Q: The target is a bacterial YdhG-like domain-containing protein: MKIEANSPDEYLENVPEERKEPMVKLRSVIKDNLPLGFEETMSYGMIGYVVPHSIYPDGYHCDTSLPLPFMNLASQKNYIAVYHLGIYANNEMHTWFINEFKKRTGKKPDMGKSCIRLKNIETIPYDLIGNLSSKITPQEWIATYENNVKKK

The starting design is a 64-residue minibinder: QKLFLDIPGYKDPPEQFALGTFLREKKIEYDEESLQEMAKLFFKLLETMSEDEAFEKLDEKYGQ

The two are predicted to dock like this:
């Protein structure tokens, strides 16, 4: 499902009514917990959280005119999706997230190959999403990104 | 293996990253040409089906 929007506020206006409050809460916990230096924007048709060119001039290796991606938040056809690329680059953090999600909800998270799928909007663990959002600074993300993009 | 792929023309980070995760989990070897073929198919499948369904199709074609 594609939502056309030029800003995060407009994006949230256009999500399905039942998802508006969860999406606003998710945006809020991400914003409140992201380390200084990440920037909220629209990217790839979703709400995005990036390392701006002012901090990382090299940008994204697939298109250097775009800033380094880190997180996205989206209302997809069948779920709310939280894309956190850092969790997929760090086995310890991945395991931590699974365990904490199970503690709060009684179930393993539905994790795709690039995102956390939040299908049950009534049981979203907002504090955990906030805590996840706090785990990696822009400087740490740049280091991780460079170590994983370069060969050898 | 690398977590971030470099595929000219297929730059959307979530989908590209998902393809990379799939290739690592399935231990599918690739070169530049086969990666482009897989990416072309994956992104086209995503136009009409879920990510899980798209990966089932890729697994059928390139798995093992």
């Amino acid at each position: 499902m594609k939502i056309e929007a030029n800003s995060p506020d407009e994006y949230l206006e256009n999500v399905p009514e039942e998802r508006k409050e969860p999406m606003v809460k998710l945006r809020s916990v991400i914003k409140d917990n992201l380390p200084l230096g990440f920037e909220e924007t629209m990217s790839y048709g979703m709400i995005g959280y990036v390392v701006p060119h002012s901090i990382y001039p090299d940008g994204y290796h697939c298109d250097t005119s775009l800033p380094l991606p880190f997180m996205n938040l989206a209302s997809q056809k069948n779920y709310i999706a939280v894309y956190h690329l850092g969790i997929y680059a760090n086995n310890e953090m991945h395991t931590w997230f699974i365990n904490e999600f199970k503690k709060r909800t009684g179930k393993k998270p539905d994790m795709g190959k690039s995102c956390i799928r939040l299908k049950n909007i009534e049981t979203i663990p907002y504090d955990l999403i906030g805590n996840l959002s706090s785990k990696i600074t822009p400087q740490e993300w740049i280091a991780t990104y460079e170590n994983n993009v370069k060969k050898k | 293996q690398k977590l971030f792929l470099d595929i000219p023309g297929y730059k959307d980070p979530p989908e590209q990253f998902a393809l990379g995760t799939f290739l690592r989990e399935k231990k599918i070897e690739y070169d530049e040409e086969s990666l482009q073929e897989m990416a072309k198919l994956f992104f086209k499948l995503l136009e009409t089906m879920s990510e899980d369904e798209a990966f089932e199709k890729l697994d059928e074609k390139y798995g093992q």

How does it sit on the target?

A: Every structure and outcome here is computed, and none is measured. The binder's opening loop lays Leu3 against target Ala89 and Asn148, and Phe4 among target His61, Trp141, Tyr145 and Val149. In its first helix, Pro13, Pro14 and Phe17 meet a tyrosine-rich target surface. Binder Ala18, Thr21, Phe22, Glu25 and Phe55 surround target Lys113, while Glu51 and Asp52, in the binder's third helix, pair with target Arg117.

Q: Take that as the template, meaning the best design so far. In the model, does changing binder aspartate 52 to tyrosine tighten or loosen the complex?

A: It loosens it. Asp52 forms a salt bridge with target Arg117, which a neutral tyrosine cannot do. That is a likely cause, though the mutant cannot be placed reliably on the target.

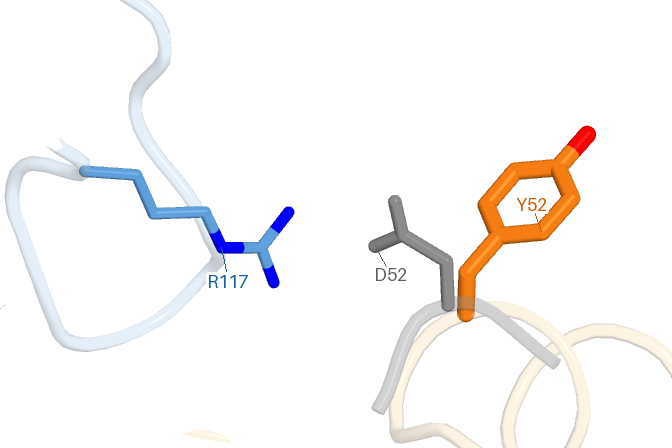
Binder aspartate 52 to tyrosine, with the old side chain in gray, the new one in orange and target Arg117 in blue. These views use one predicted model apiece and draw its polar contacts as dashes; the text counts only contacts that most of the models share.

Q: With alanine 18 to lysine and phenylalanine 55 to tryptophan together, is predicted binding stronger or weaker?

A: Much weaker. Binder Ala18 and Phe55 both rest against target Lys113. A lysine might repel it and a larger ring might crowd it, but no dependable structure emerges, and neither substitution can be blamed alone.

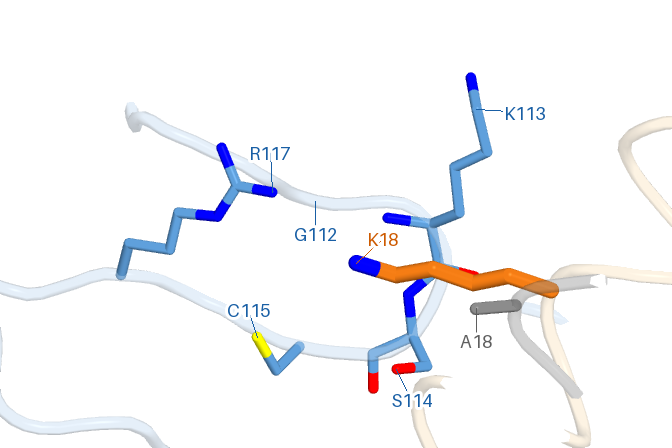
Alanine 18 to lysine, overlaid on the template's pose near target Lys113, Ser114 and Arg117.

Q: Is the aspartate 52 to alanine mutant expected to hold on as well as the template?

A: No, it holds on less well, and its placement is uncertain. Since a small replacement and a large one both fall short, the missing charge opposite target Arg117 seems a better explanation than size.

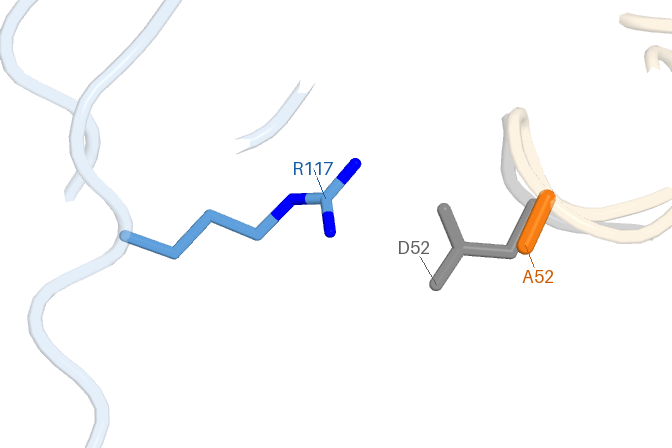
Aspartate 52 to alanine, beside target Arg117.

Q: Does lysine 11 to asparagine, with glutamate 51 to aspartate, improve or worsen modelled binding?

A: Neither; it looks neutral, so the template stays. Binder Asn11 gives up the salt bridge to target Asp63, but still touches target Cys62 and keeps the backbone hydrogen bond to target Tyr60. The binder's shorter Asp51 loses a hydrogen bond to the backbone of target Lys113 yet still pairs with Arg117. Both lost interactions appear dispensable here.

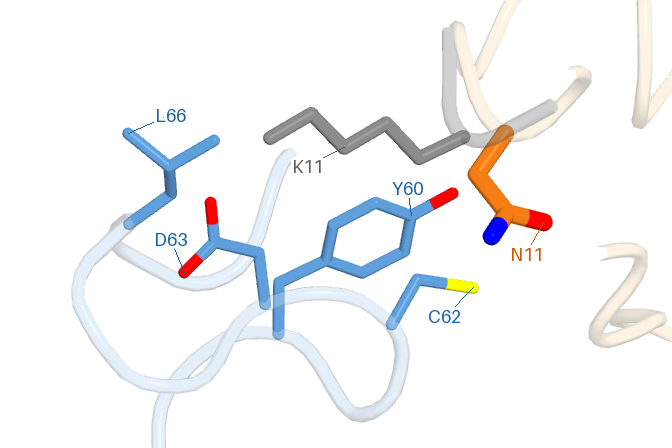
Lysine 11 to asparagine, near target Tyr60, Cys62 and Asp63.

Q: Do aspartate 6 to tyrosine and proline 14 to isoleucine tighten or loosen the computed complex?

A: They tighten it, and this mutant becomes the template. In the binder's loop, Tyr6 reaches target Cys62 as well as His61, which the aspartate already touched. Binder Ile14 stays against target Tyr83 but lacks the proline's backbone hydrogen bond to target Ser114, and binder Lys11 lets go of target Tyr60 and Cys62. Added nonpolar surface may outweigh those losses, although the credit cannot be divided between the substitutions.

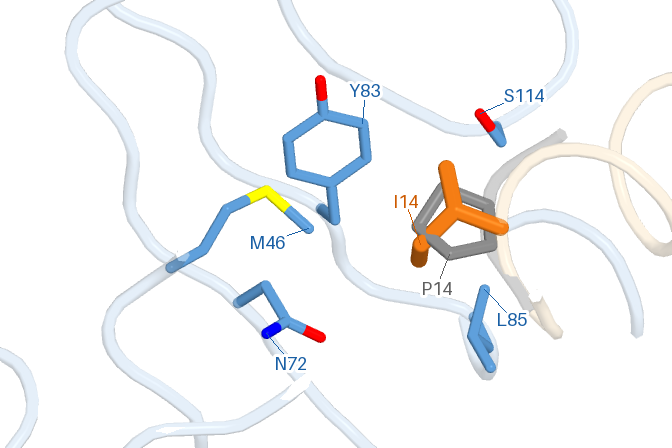
Proline 14 to isoleucine, among target Asn72, Tyr83, Leu85 and Ser114.

Q: Which word fits predicted binding after threonine 21 to valine: stronger or weaker?

A: Stronger, and the valine is carried forward. Replacing the hydroxyl with a methyl removes a hydrogen bond to the backbone of target Lys113 while preserving the packing there. Elsewhere, binder Lys2 gains a hydrogen bond to the backbone of target Asn147 and contacts with target Asn148 and Val149. A nonpolar group plausibly suits the hydrocarbon stem of the target lysine.

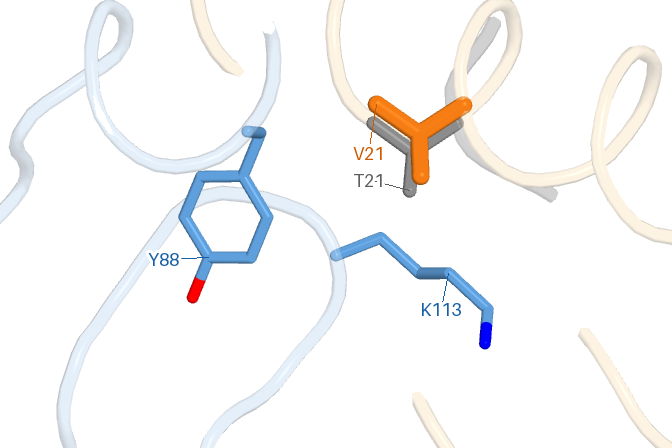
Threonine 21 to valine, beside target Tyr88 and Lys113.

Q: With valine 21 to asparagine, does the modelled binder still hold on as well?

A: No, far less well. Asparagine touches target Lys113 and restores the hydrogen bond to its backbone, but that bond probably fails to repay the cost of taking a polar amide out of water. Asparagine also lacks the branching next to the backbone that threonine and valine share.

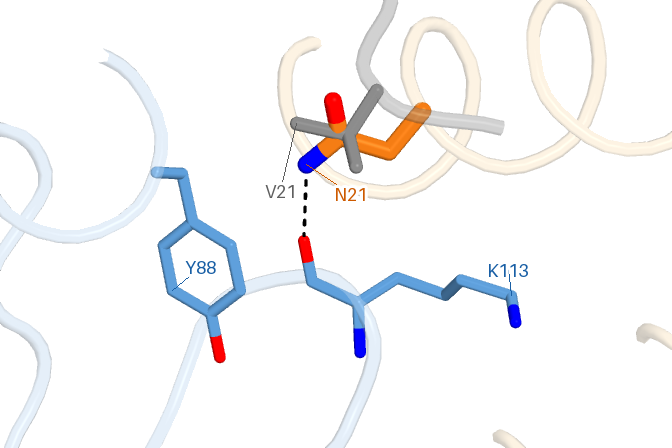
Valine 21 to asparagine, beside target Tyr88 and Lys113.

Q: Can you tell me whether isoleucine 7 to valine improves or worsens predicted binding?

A: Neither, so Ile7 stays. This binder loop residue only grazes target Cys62, and valine makes no lasting contact, so there seems little to lose.

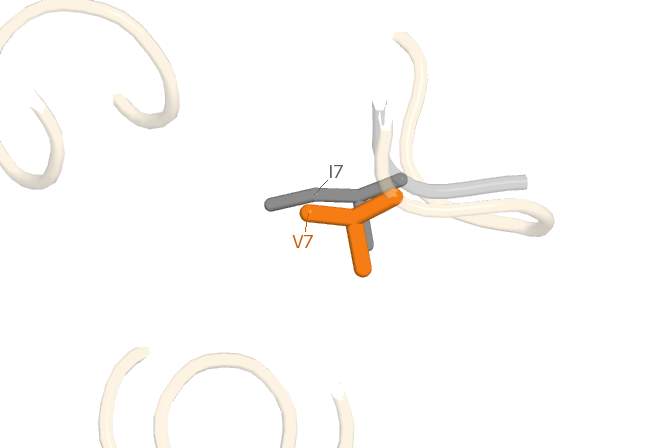
Isoleucine 7 to valine, with no target residue close enough to draw.

Q: Do tyrosine 10 to histidine and aspartate 12 to proline tighten or loosen the modelled complex?

A: Neither; it is about the same, and the pair is not kept. Binder Tyr10 brushes target Cys62, whereas histidine finds no steady partner. Binder Pro12 settles against target Tyr44, which the aspartate only skims. The effects could both be small, or could cancel.

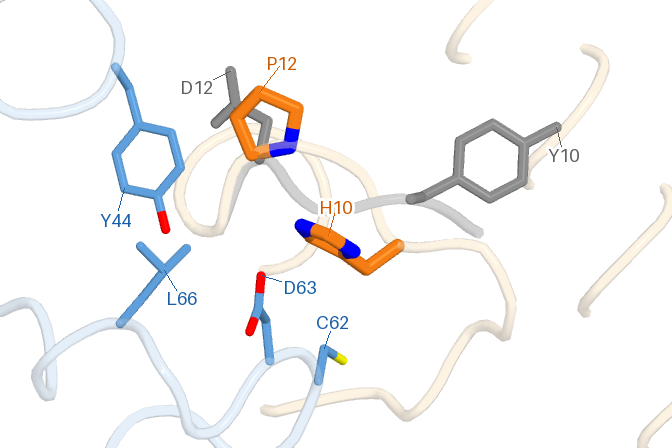
Aspartate 12 to proline and tyrosine 10 to histidine, near target Tyr44 and Cys62.

Q: Is binding expected to be stronger or weaker with leucine 3 to phenylalanine?

A: Weaker. Either residue in this binder loop lies against target Ala89 and Asn148 and shares a backbone-to-backbone hydrogen bond with the latter, so the contacts do not explain the drop.

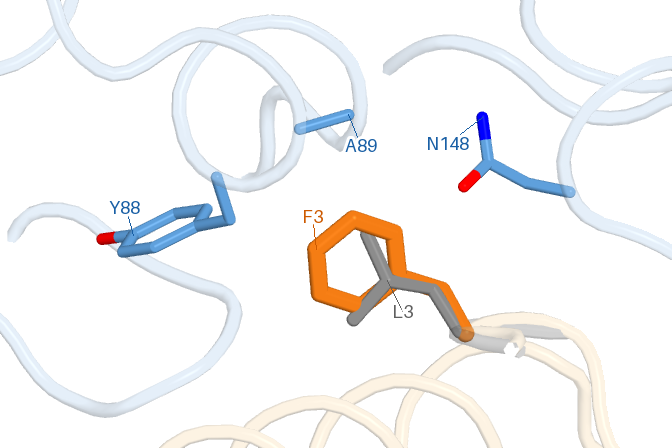
Leucine 3 to phenylalanine, near target Tyr88, Ala89 and Asn148.

Q: Does the lysine 2 to alanine mutant hold on as well in the prediction?

A: Yes, about as well, and the template is unchanged. Alanine still touches target Lys150, but loses the hydrogen bond to target Asn147 and the packing against Asn148 and Val149. Those contacts, which arrived with binder Val21, apparently contribute little.

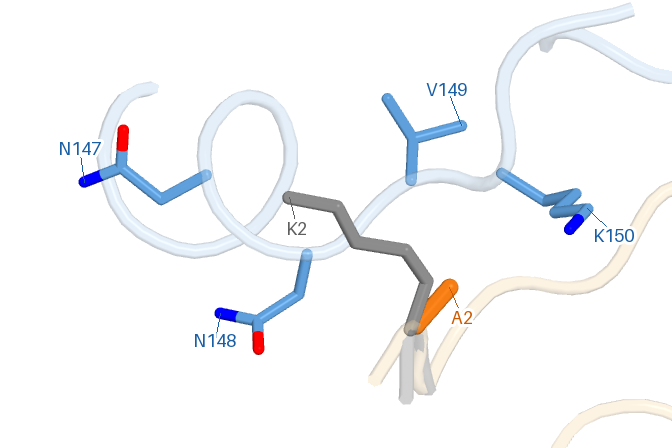
Lysine 2 to alanine, alongside target Asn147, Asn148, Val149 and Lys150.

Q: Does leucine 3 to threonine improve or worsen computed binding?

A: It worsens it. The backbone hydrogen bond with target Asn148 survives, but the shorter, more polar side chain no longer nestles against that residue or target Ala89. Binder Arg24 gains a hydrogen bond to the backbone of target Tyr88, which seems insufficient compensation.

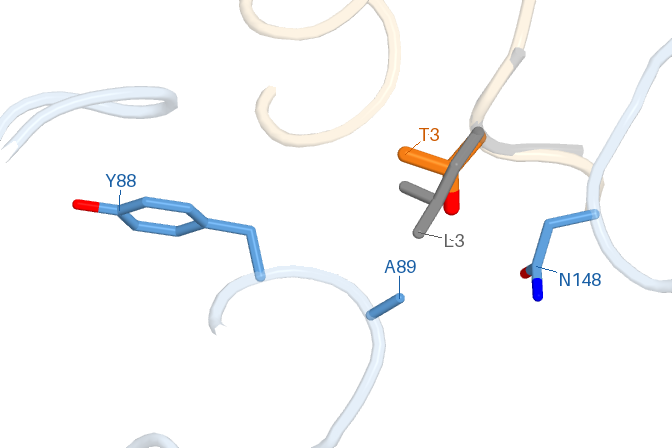
Leucine 3 to threonine, near target Tyr88, Ala89 and Asn148.

Q: In the model, does leucine 3 to asparagine tighten or loosen the complex?

A: It loosens it greatly. Again the backbone bond remains and the leucine's packing disappears. Other contacts shift both ways: binder Lys11 and Arg24 gain hydrogen bonds, for example, while binder Tyr6 leaves target Lys152. Asparagine is roughly leucine's shape but polar, so this site probably wants hydrocarbon, and the phenylalanine result suggests that size or shape matters too.

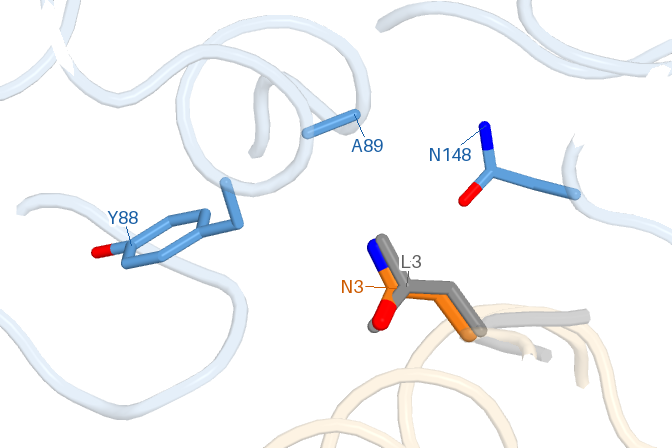
Leucine 3 to asparagine, near target Tyr88, Ala89 and Asn148.

Q: For proline 13 to tryptophan plus phenylalanine 17 to serine, is predicted binding stronger or weaker?

A: Far weaker. In the template, binder Pro13 fits against target Tyr44, Tyr60 and Pro69, and binder Phe17 covers target Leu85, Tyr88 and Ser114. Tryptophan may overfill one site while serine leaves the other bare, but the mutant has no trustworthy pose and the effects cannot be separated.

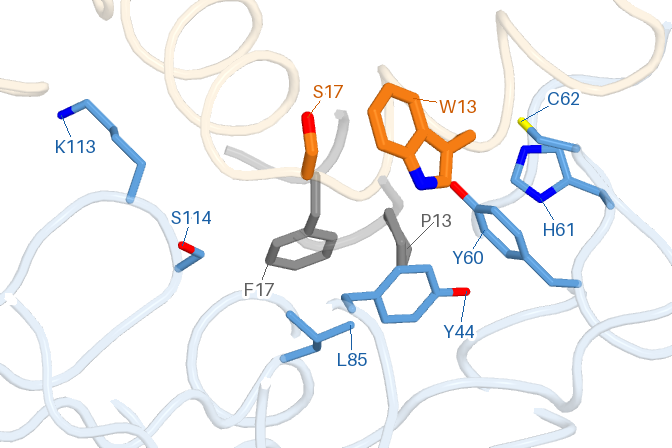
Proline 13 to tryptophan and phenylalanine 17 to serine, overlaid on the template's pose near target Tyr44, Tyr60 and Leu85.

Q: Is the aspartate 12 to asparagine mutant expected to hold on as well as before?

A: Yes, and even better, so it becomes the template. Asparagine rests against target Tyr44, where aspartate made only glancing contact. Binder Phe4 gains a backbone hydrogen bond to target His61, binder Tyr6 reaches target Lys150, binder Pro13 trades target Pro69 for Leu66, and binder Phe17 leaves target Ser114. The neutral mutant containing Pro12 also lacked the charge and touched that tyrosine, so the gain may come from how the loop resettles.

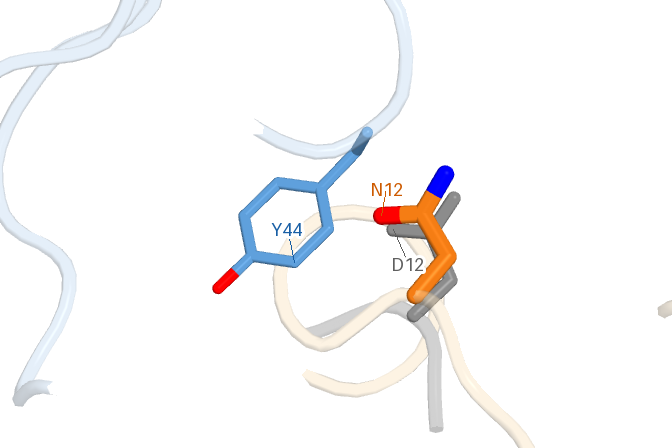
Aspartate 12 to asparagine, beside target Tyr44.

Q: Do isoleucine 14 to phenylalanine and valine 21 to glutamine improve or worsen modelled binding?

A: They worsen it. By now binder Ile14 touches target Tyr44, Asn72, Tyr83 and Leu85; phenylalanine swaps Tyr44 for Met46 and adds a backbone hydrogen bond to target Ser114. Glutamine keeps target Lys113 but loses the contact valine now has with target Tyr88, and binder Phe4 and Tyr6 shed contacts too. A polar residue at binder position 21 may again be costly, though this pair does not isolate it.

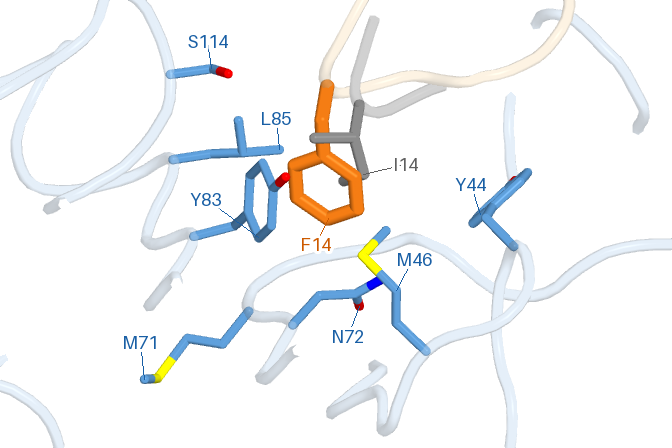
Isoleucine 14 to phenylalanine, among target Tyr44, Met46, Asn72, Tyr83 and Leu85.

Q: Which design comes out best overall?

A: The one combining aspartate 6 to tyrosine, aspartate 12 to asparagine, proline 14 to isoleucine and threonine 21 to valine. It is predicted to bind far better than the start, with a confidently modelled interface: QKLFLYIPGYKNPIEQFALGVFLREKKIEYDEESLQEMAKLFFKLLETMSEDEAFEKLDEKYGQ

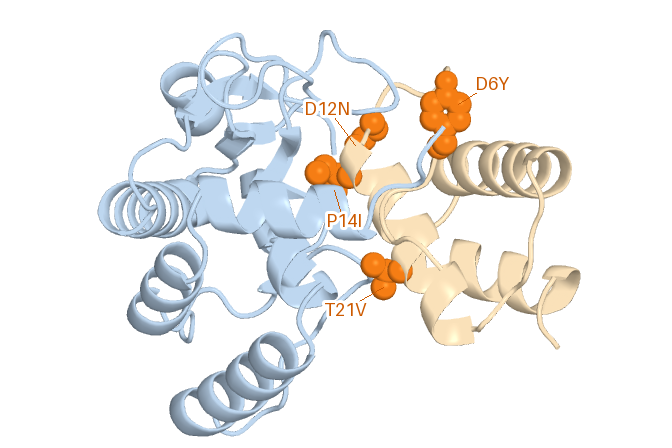
The final complex, with the target in pale blue, the binder in pale orange and the side chains that differ from the start as orange spheres.

Q: What does this target want from a binder?

A: The predictions favor well-fitted nonpolar side chains: leucine at binder position 3 against target Ala89 and Asn148, and valine at 21 against target Tyr88 and Lys113. They also favor aspartate at 52 opposite target Arg117, and asparagine at 12 beside target Tyr44. Binder Tyr6 and Ile14 are supported as a pair, as is keeping Pro13 with Phe17 on the target's tyrosine-rich surface, and Ala18 with Phe55 around its Lys113. Binder positions 2, 7, 10, 11 and 51 tolerate the substitutions tried. The predictions argue against polar residues or a bulky ring at 3, amides at 21, removing the charge at 52, and giving up snug nonpolar packing for an extra hydrogen bond.